Nanobody design against the Coccomyxa ASCH domain-containing protein

The target is an ASCH domain-containing protein from Coccomyxa, possibly a single domain of it: MGQGGLEDEETLQCLSMHQPWASLLVHGIKRVEGRSWPTDHRGRLWIASTAQEPSPATIQEMRDFYSHIHGLERNAPEFPQHYPRGVLLGCVHVANCLSASELQSADGLPEGLARETESDFCFLCERPRRLVVPQQIKGQHKIWPLPATLAKQFAPALKPVPQVGEKPFSWSSYGLAADTEGETKLARRRFPD

The starting nanobody, with both chains numbered sequentially, is: QVQLVESGGGSVQAGGSLRLSCAASGSISSLDSLGWYRQAPGKQRELVAAIYNDGRTWYADFVKGRFTISRDNAKNTVYLQMNSLKPEDTAVYYCKAIKYIRYNYYDEIDYWGQGTQVTVSS

A model of the two together, with the target as the first chain:
Amino acid sequence: MGQGGLEDEETLQCLSMHQPWASLLVHGIKRVEGRSWPTDHRGRLWIASTAQEPSPATIQEMRDFYSHIHGLERNAPEFPQHYPRGVLLGCVHVANCLSASELQSADGLPEGLARETESDFCFLCERPRRLVVPQQIKGQHKIWPLPATLAKQFAPALKPVPQVGEKPFSWSSYGLAADTEGETKLARRRFPD
Amino acid sequence: QVQLVESGGGSVQAGGSLRLSCAASGSISSLDSLGWYRQAPGKQRELVAAIYNDGRTWYADFVKGRFTISRDNAKNTVYLQMNSLKPEDTAVYYCKAIKYIRYNYYDEIDYWGQGTQVTVSS
């Protein structure tokens, strides 16, 4: 009946990210993507990895960090073994975009989740899905349009990822998802009243 | 290399106005964003307002229409007009500029000013 109501079929937007963060996001281990710029985008966001090669030390540091913050919630993530570069990896749902101070001030936010803030603006991500076979792609700056033909070609190949905890993670549990009648004032209005 | 110098801080009574200026050593049109941050004693630094190279602006909720960010490319200066000031606006205000790395390597380079004090008396 209401199947797939949270997925936005009209969303043809992609974000490029360095590894290992790109893979951690589409695996649901990373839940907050930090940028110095806000976005009005809500709903499906395709994730592509850049060509930048991550050092083994960086990968290990991020595994340690995410093990720690999920451990604060009594969870243990299962990390991907491979961090492919220059490919379309999958997608997430952007539930909201908040400033770091707004996110850190939210009532009842778990400490681990608050520690994921690292930039001025936080894209609140959930409902990760990954492509069975990552597709080679060249990304662009900021959020960039993914051609509709490619999105239609690859959307059927998306599959859900295992949950880190016992329940699917959702920003609405903390009252932080954008309301359906409109985006939050900050994100929708970008740009002041 | 960009250097930022803030000015225009000072003391003012509640309800008053101040205009902060941030002068850049190079063309601000080459920067991807400029913003104002503030830090009150014992608190973390927080973003107040930002202006981007496409002209879009962003304001924190606590501003509530009281502040306006703008830029003057000819003077290489970004401004924060602060009206209806409240004692809780008391803080050191910092200018920050961001330049994005073309290929998303390291994402951005940040430049910070040294700060200017704003004190609002009740």
């Amino acid at each position: 009946m209401g199947q797939g109501g949270l997925e936005d079929e009209e969303t043809l937007q992609c974000l490029s990210m360095h590894q290992p963060w790109a893979s951690l996001l589409v695996h649901g281990i990373k839940r907050v993507e930090g940028r110095s710029w806000p976005t009005d985008h809500r709903g499906r966001l395709w994730i592509a990895s850049t060509a930048q090669e991550p050092s083994p030390a960086t990968i290990q540091e991020m595994r340690d960090f995410y093990s720690h913050i999920h451990g604060l919630e009594r969870n243990a993530p299962e990390f991907p073994q491979h961090y492919p570069r220059g490919v379309l990896l999958g997608c997430v749902h952007v539930a909201n975009c908040l400033s770091a101070s707004e996110l850190q001030s939210a009532d009842g936010l778990p400490e681990g989740l608050a520690r994921e803030t690292e930039s001025d603006f936080c894209f609140l991500c959930e409902r990760p899905r990954r492509l069975v076979v990552p597709q080679q792609i060249k990304g662009q700056h900021k959020i960039w349009p993914l051609p509709a033909t490619l999105a239609k070609q690859f959307a059927p190949a998306l599959k859900p990822v295992p949950q880190v905890g016992e329940k699917p993670f959702s920003w609405s549990s903390y009252g932080l998802a954008a309301d359906t009648e409109g985006e939050t004032k900050l994100a929708r209005r970008r740009f002041p009243d | 290399q960009v250097q930022l110098v803030e000015s225009g801080g000072g003391s003012v009574q509640a309800g008053g106005s101040l205009r902060l200026s941030c002068a850049a050593s190079g063309s601000i049109s080459s920067l991807d964003s400029l913003g104002w941050y503030r830090q009150a004693p014992g608190k973390q630094r927080e973003l107040v307002a930002a202006i981007y190279n496409d002209g879009r602006t962003w304001y924190a909720d606590f501003v509530k229409g009281r502040f306006t960010i703008s830029r003057d490319n000819a003077k290489n200066t970004v401004y924060l007009q602060m009206n209806s000031l409240k004692p809780e606006d008391t803080a050191v205000y910092y200018c920050k500029a961001i330049k994005y790395i073309r290929y998303n390597y390291y994402d951005e380079i940040d430049y910070w000013g040294q700060g200017t004090q704003v004190t609002v008396s009740s």

All structures and effects described here are computed predictions, with outcomes taken from interface scores rather than experiments.

1. The first candidate is Y52T+N104D. In the starting nanobody, Y52 of CDR2 hydrogen bonds to the backbone of target S36 and packs against W37 and P38, while N104 of CDR3 only grazes target H18. The candidate is inferior by the score, and the starting design remains the parent. No reliable pose emerges. Threonine probably cannot cover the surface that tyrosine does, though the two mutations are not separated here.

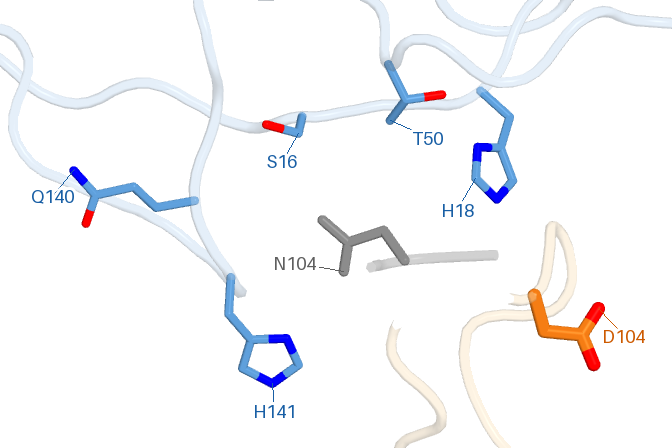
N104D on the parent's pose near target S16, H18 and T50, with the old side chain gray, the new one orange and target residues blue. Here and below, any dashes link polar atoms that lie close in one sampled model; the text follows the consensus of the predictions, so the two can differ.

2. R56L+W58T changes two CDR2 residues. R56 lies against target F191, close to the like charge of K142, and W58 rests on target P38, S99 and F121. Predicted affinity is lower, and the pair is dropped. The complex cannot be modelled with confidence. Any relief from removing the positive charge may be outweighed by losing the broad tryptophan ring.

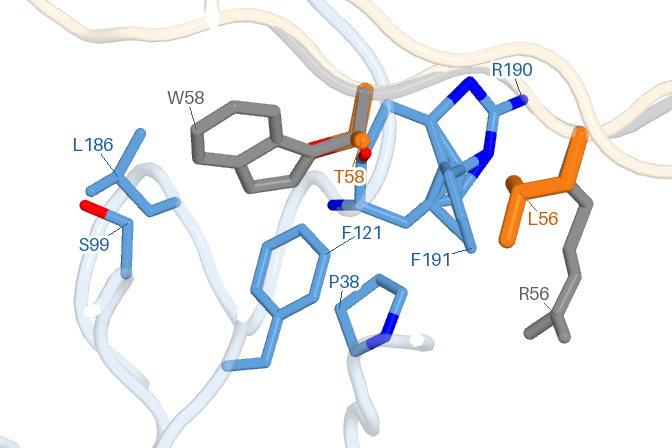
R56L+W58T on the parent's pose, with target P38, S99, F121 and F191.

3. In CDR3, Y100I+E108P replaces two residues that hydrogen bond to target S36; Y100 also packs on target H141 and K142. This candidate is inferior to the parent by the score and has no dependable pose. Neither new side chain can hydrogen bond, and proline also restricts the backbone, so either mutation could be responsible.

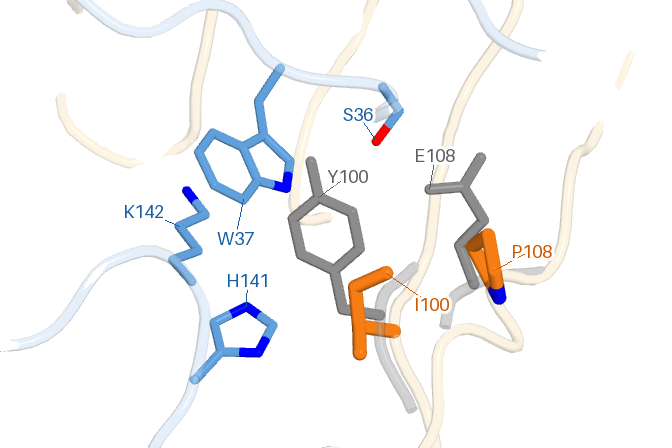
Y100I+E108P on the parent's pose, with target S36, W37, H141 and K142.

4. N104D+Y106Q alters two CDR3 residues that each just brush target H18. Predicted affinity is higher, and the candidate becomes the parent. Q106 packs against target M17, H18 and R35 and hydrogen bonds to the H18 backbone, while D104 makes only glancing contacts. Binder R56 also no longer sits near target K142. A slim, flexible amide plausibly reaches backbone groups that a tyrosine cannot, although the gain belongs to the pair.

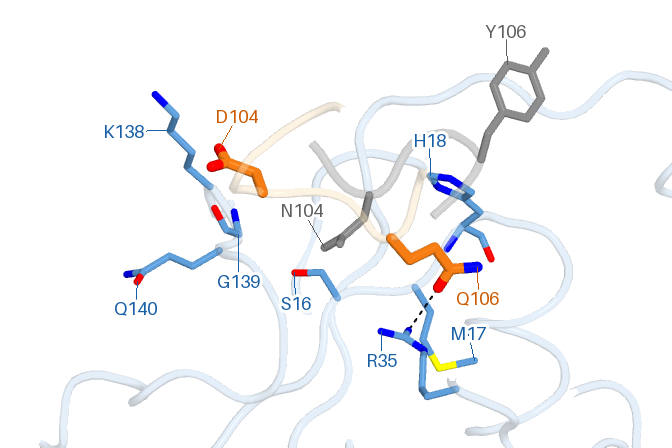
N104D+Y106Q near target S16, M17, H18 and R35, with the earlier binder laid onto the candidate's pose.

5. Y100W enlarges a CDR3 ring that, in the current parent, packs on target W37 and K142. The candidate is superior by the score, so the mutation is carried forward. W100 lies against target H141 and K142. The larger indole probably offers more surface to the histidine ring and the aliphatic stem of the lysine.

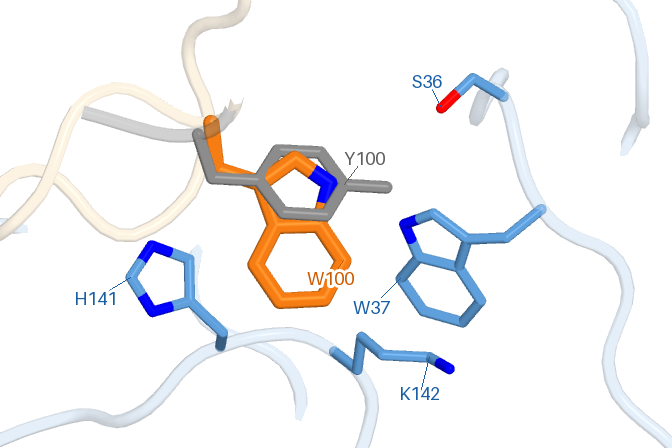
Y100W with target S36, W37, H141 and K142.

6. Y52L is tested alone, replacing the CDR2 tyrosine that bonds to the target S36 backbone and covers W37 and P38. Predicted affinity is much lower, and Y52 stays. No trustworthy pose is found. Leucine keeps the hydrophobic character but gives up the hydroxyl and the flat ring, which this particular parent seems to rely on.

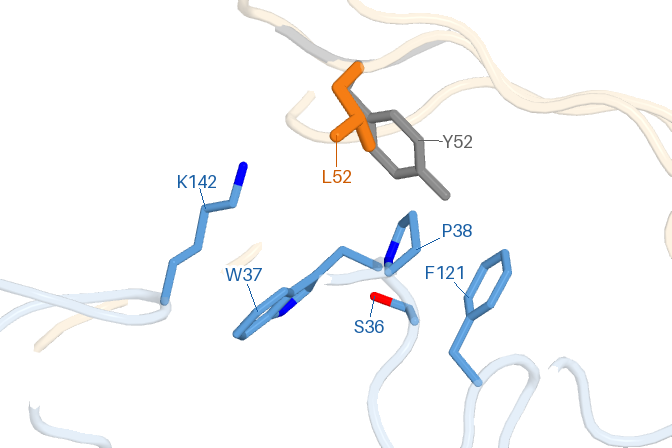
Y52L on the parent's pose, with target S36, W37, P38 and F121.

7. Y52I puts a beta-branched side chain in place of the same tyrosine, over target S36, W37 and P38. By the score it is far inferior, again without a convincing pose, and it is discarded. Moving the branch does not help, which suggests that in this setting a small aliphatic group cannot make up for the tyrosine's contacts.

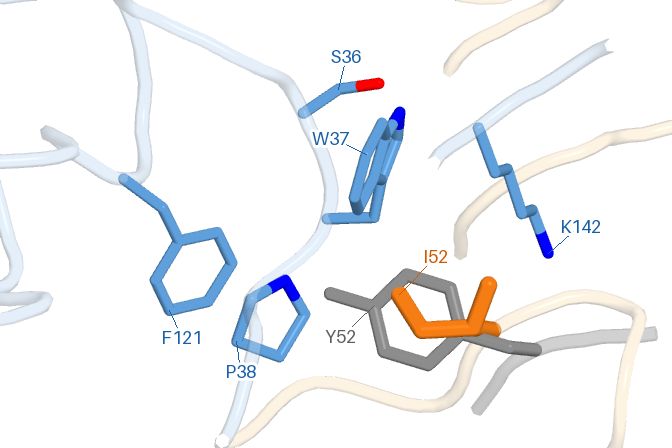
Y52I with target S36, W37, P38 and F121.

8. D107L changes a CDR3 aspartate that both packs against and hydrogen bonds to target H18. Predicted affinity falls far below the parent's, so D107 is kept. The model gives no firm placement of the binder. Leucine is similar in size but cannot pair with the histidine, so the likely cost is a polar contact, or the aspartate's part in shaping the loop.

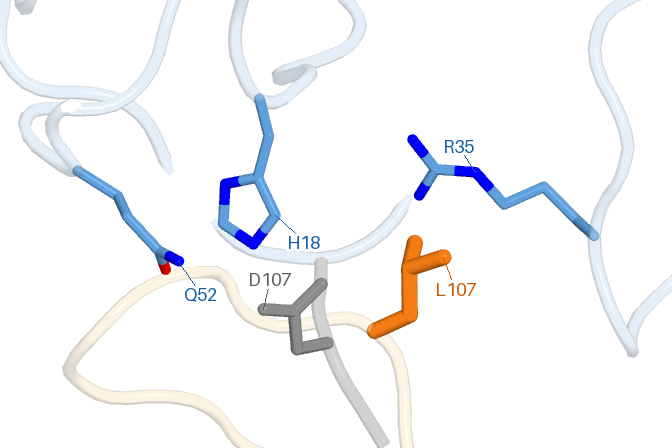
D107L with target H18, R35 and Q52.

9. Y52T+D104Q pairs a change at the tyrosine on target S36 to P38 with one at D104, which now packs on target H18. The candidate is far inferior by the score and is set aside. Its pose is uncertain. Since both single replacements of Y52 fare as badly on this parent, Y52T could account for the result, and we learn little about glutamine at 104.

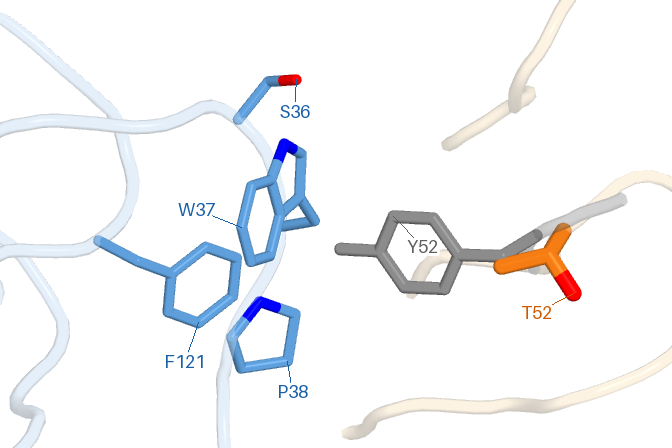
Y52T on the parent's pose, with target S36, W37, P38 and F121.

10. I98F introduces a ring at a CDR3 position that makes only faint contact with target S36. Predicted affinity is much lower, and the parent is unchanged. There is no credible pose to inspect. So light a contact does not explain so large a loss; the ring may crowd the interface or disturb the base of the loop.

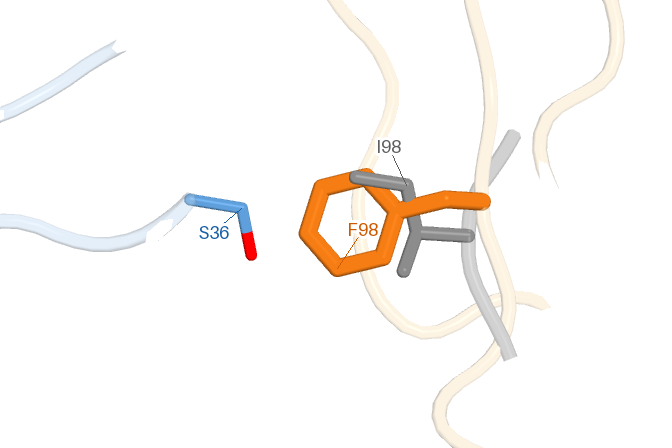
I98F beside target S36.

11. I98Q offers a polar side chain at that same lightly touching position next to target S36. It too is far inferior by the score, yields no reliable complex and is dropped. With both an aromatic and an amide disfavored, the compact, beta-branched shape of isoleucine may be what matters, perhaps by supporting CDR3.

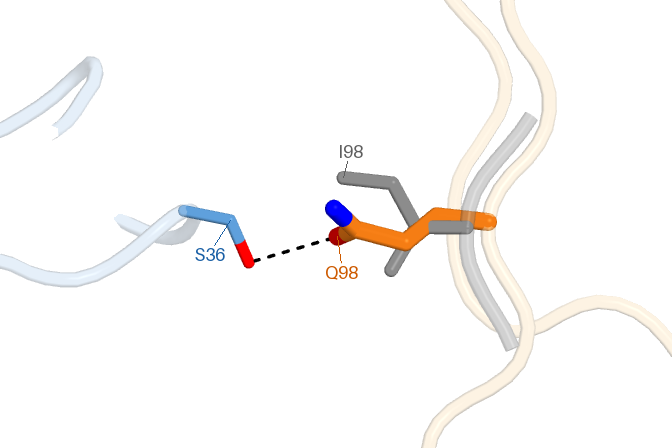
I98Q beside target S36.

12. I101R+D104N adds positive charge to CDR3 and removes negative charge. I101 skims target H141, and D104 packs on target H18. Predicted affinity is far lower, and neither mutation is kept. Yet N104 hydrogen bonds to target H18 and Q52, and R101 still skims H141. Binder D61 gains a salt bridge to target R190, while binder W100 trades target H141 for S36 and W37. These contacts do not explain the loss, though a more positive loop may be unwelcome near target R35 and K142.

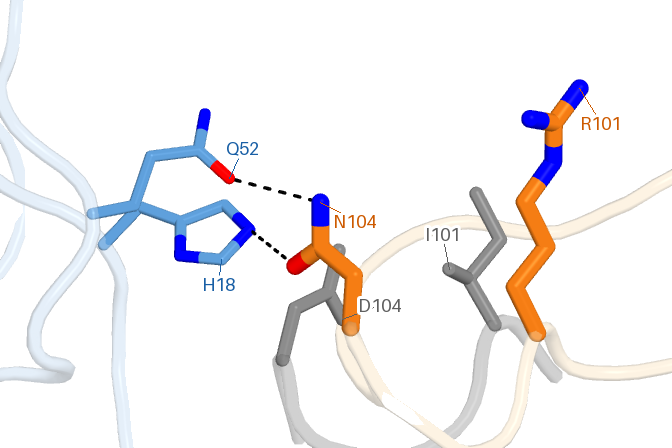
I101R+D104N, with target H18 and Q52 drawn.

13. Y103G+Y105D replaces two CDR3 tyrosines. Y103 hardly touches target H141, whereas Y105 packs along target G139, Q140 and H141 and hydrogen bonds to the G139 backbone. The candidate is far superior by the score and takes over as the parent. The pose shifts: D105 forms a salt bridge with target R35, hydrogen bonds to W37 and packs on W37 and K142, while G103 remains marginal. Binder W100 leaves target H141 for S36 and W37, binder Q106 adds a bond to the target S16 backbone, and binder D107 loses its bond to target H18. A carboxylate suits this basic patch, and glycine may let the loop bend toward it, but their contributions cannot be separated.

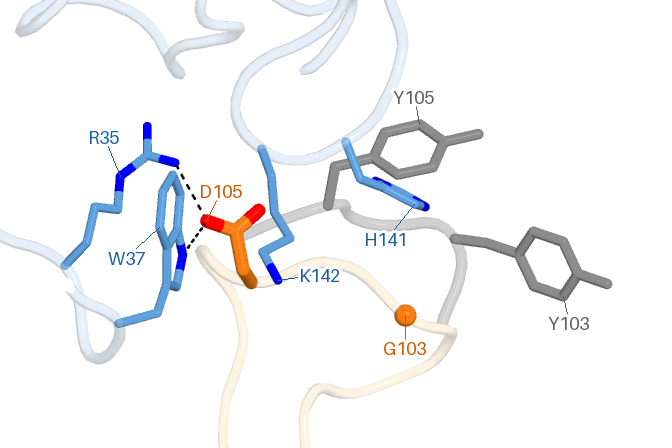
Y103G+Y105D near target R35, W37, H141 and K142, with the earlier binder laid onto the candidate's pose.

14. Y52K+E108I changes two partners of target S36. Y52 still bonds to its backbone and packs on target W37 and P38, and E108 also hydrogen bonds to the serine. Predicted affinity drops sharply, so the parent stands. No pose is well supported. Lysine would put a charge against a largely nonpolar surface and isoleucine would remove a hydrogen bond; either could do the damage.

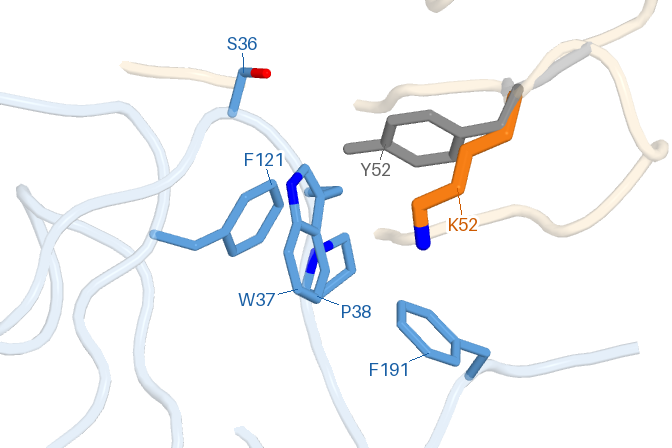
Y52K on the parent's pose, with target S36, W37, P38 and F121.

15. Y52L+I109V combines a change at the tyrosine on target S36, W37 and P38 with a trim of CDR3 I109, which has no persistent target contact. This candidate is superior by the score, and both mutations are adopted. L52 packs only on target W37, and V109 stays clear of the target. Elsewhere, framework L47 gains packing on target S99 and a backbone hydrogen bond to S101, and binder W58 reaches target E102, while binder D105 loses target K142. The smaller residue may let that side of the nanobody settle closer. Y52L alone was costly in candidate 6, so its effect appears to depend on context, whether the remodelled CDR3 or I109V.

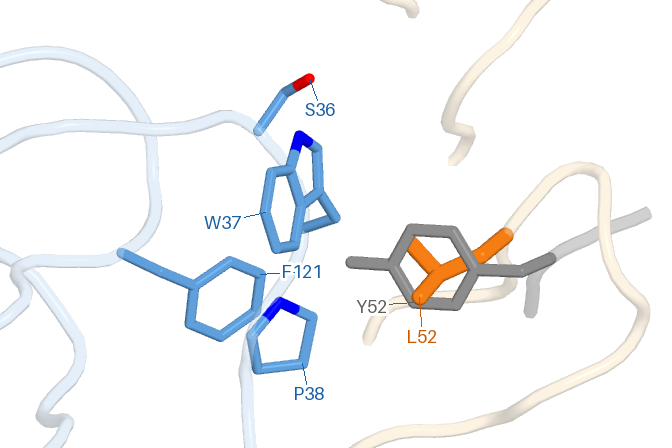
Y52L with target S36, W37, P38 and F121.

16. A50V+R56K makes two conservative changes in CDR2. A50 is at the margin of target F121, and R56 now hydrogen bonds to the target P38 backbone and packs on F191. Predicted affinity is essentially unchanged, and the parent is retained. V50 packs on F121, but K56 makes no lasting contact. Binder W58 also loses target E102 and F191, and binder E108 its bond to target S119. The added packing may simply offset these losses.

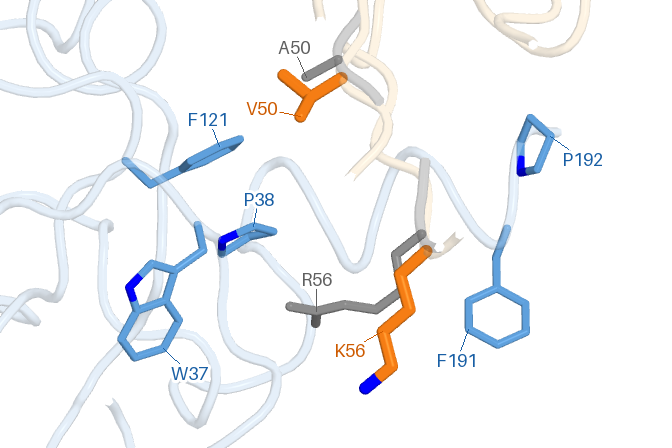
A50V+R56K with target W37, P38, F121 and F191.

17. W58F shrinks the CDR2 ring that now spans target P38, S99, E102, F121 and F191. The score puts the candidate far below the parent, and W58 is kept. The binder has no well-defined pose. Aromatic character alone is apparently insufficient, and the full breadth of the indole is probably needed to bridge these separate stretches of the target.

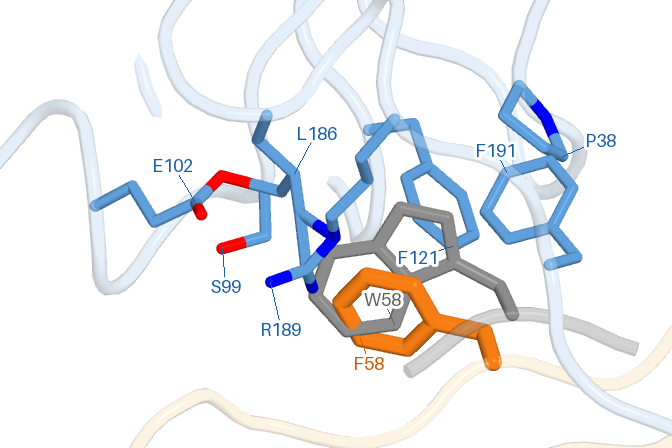
W58F with target P38, S99, E102, F121 and F191.

18. R56K+Q106Y changes the CDR2 arginine on target P38 and F191 together with the CDR3 glutamine that bonds to the backbone of target S16 and H18 and packs on M17, H18 and R35. Predicted affinity is much lower, and the candidate is not taken up. Y106 still packs on H18 and R35 but makes neither hydrogen bond, and K56 again has no stable partner. Binder L47 loses target S99 and S101, and binder E108 loses target S119. Since R56K was tolerated alongside A50V, the loss of glutamine is the likelier cause, though it is not isolated.

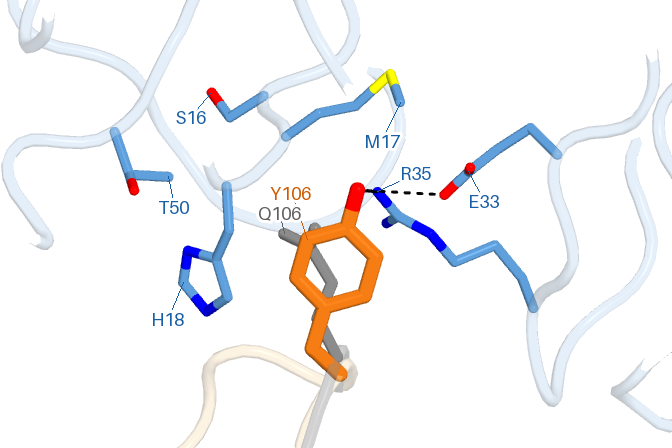
Q106Y with target S16, M17, H18 and R35.

The best design is candidate 15, carrying Y52L+Y100W+Y103G+N104D+Y105D+Y106Q+I109V. It is far superior to the start by the score, and its interface is predicted with confidence. Its sequence is: QVQLVESGGGSVQAGGSLRLSCAASGSISSLDSLGWYRQAPGKQRELVAAILNDGRTWYADFVKGRFTISRDNAKNTVYLQMNSLKPEDTAVYYCKAIKWIRGDDQDEVDYWGQGTQVTVSS

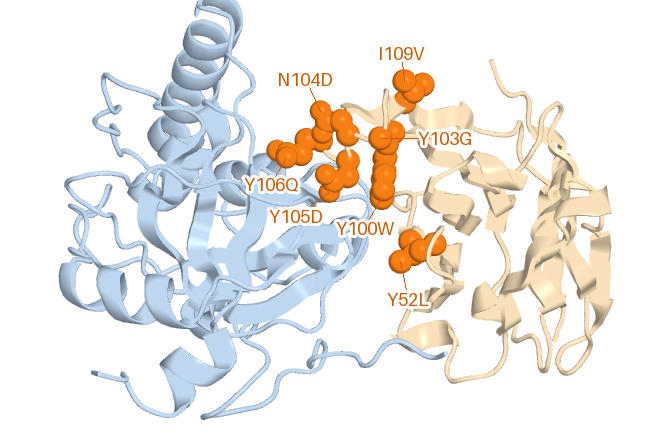
The whole final complex, with the target pale blue, the binder pale orange and side chains that differ from the start shown as orange spheres.

The predictions favor a polar, acidic CDR3 tip against the target's S16 to H18 segment and R35. Binder D104 hydrogen bonds to H18, binder D105 pairs with R35 and W37, and binder Q106 supplies an amide for the target backbone, with a glycine nearby at binder position 103. These all arrived in pairs, so their individual worth is inferred. The target's S36 loop is best met by W100, which also covers target W37 and K142, with a compact I98 and a hydrogen-bonding E108 alongside.

On the CDR2 side, the models favor tryptophan at 58 over target P38 and F121. Position 52 needs to pack on target W37, with tyrosine preferred in the earlier parent and leucine working with the later CDR3 and V109. R56 adds contacts but appears less critical. The framework takes part too: binder L47 packs on target S99, D120 and F121, and binder Y37 joins K96 of CDR3 in holding target D120, though these positions were never varied.

The predictions argue against shrinking W58, replacing I98 with a ring or an amide, or making D107 hydrophobic. Less directly, they disfavor tyrosine at 106, a nonpolar residue at 108, threonine or lysine at 52, and extra positive charge in CDR3.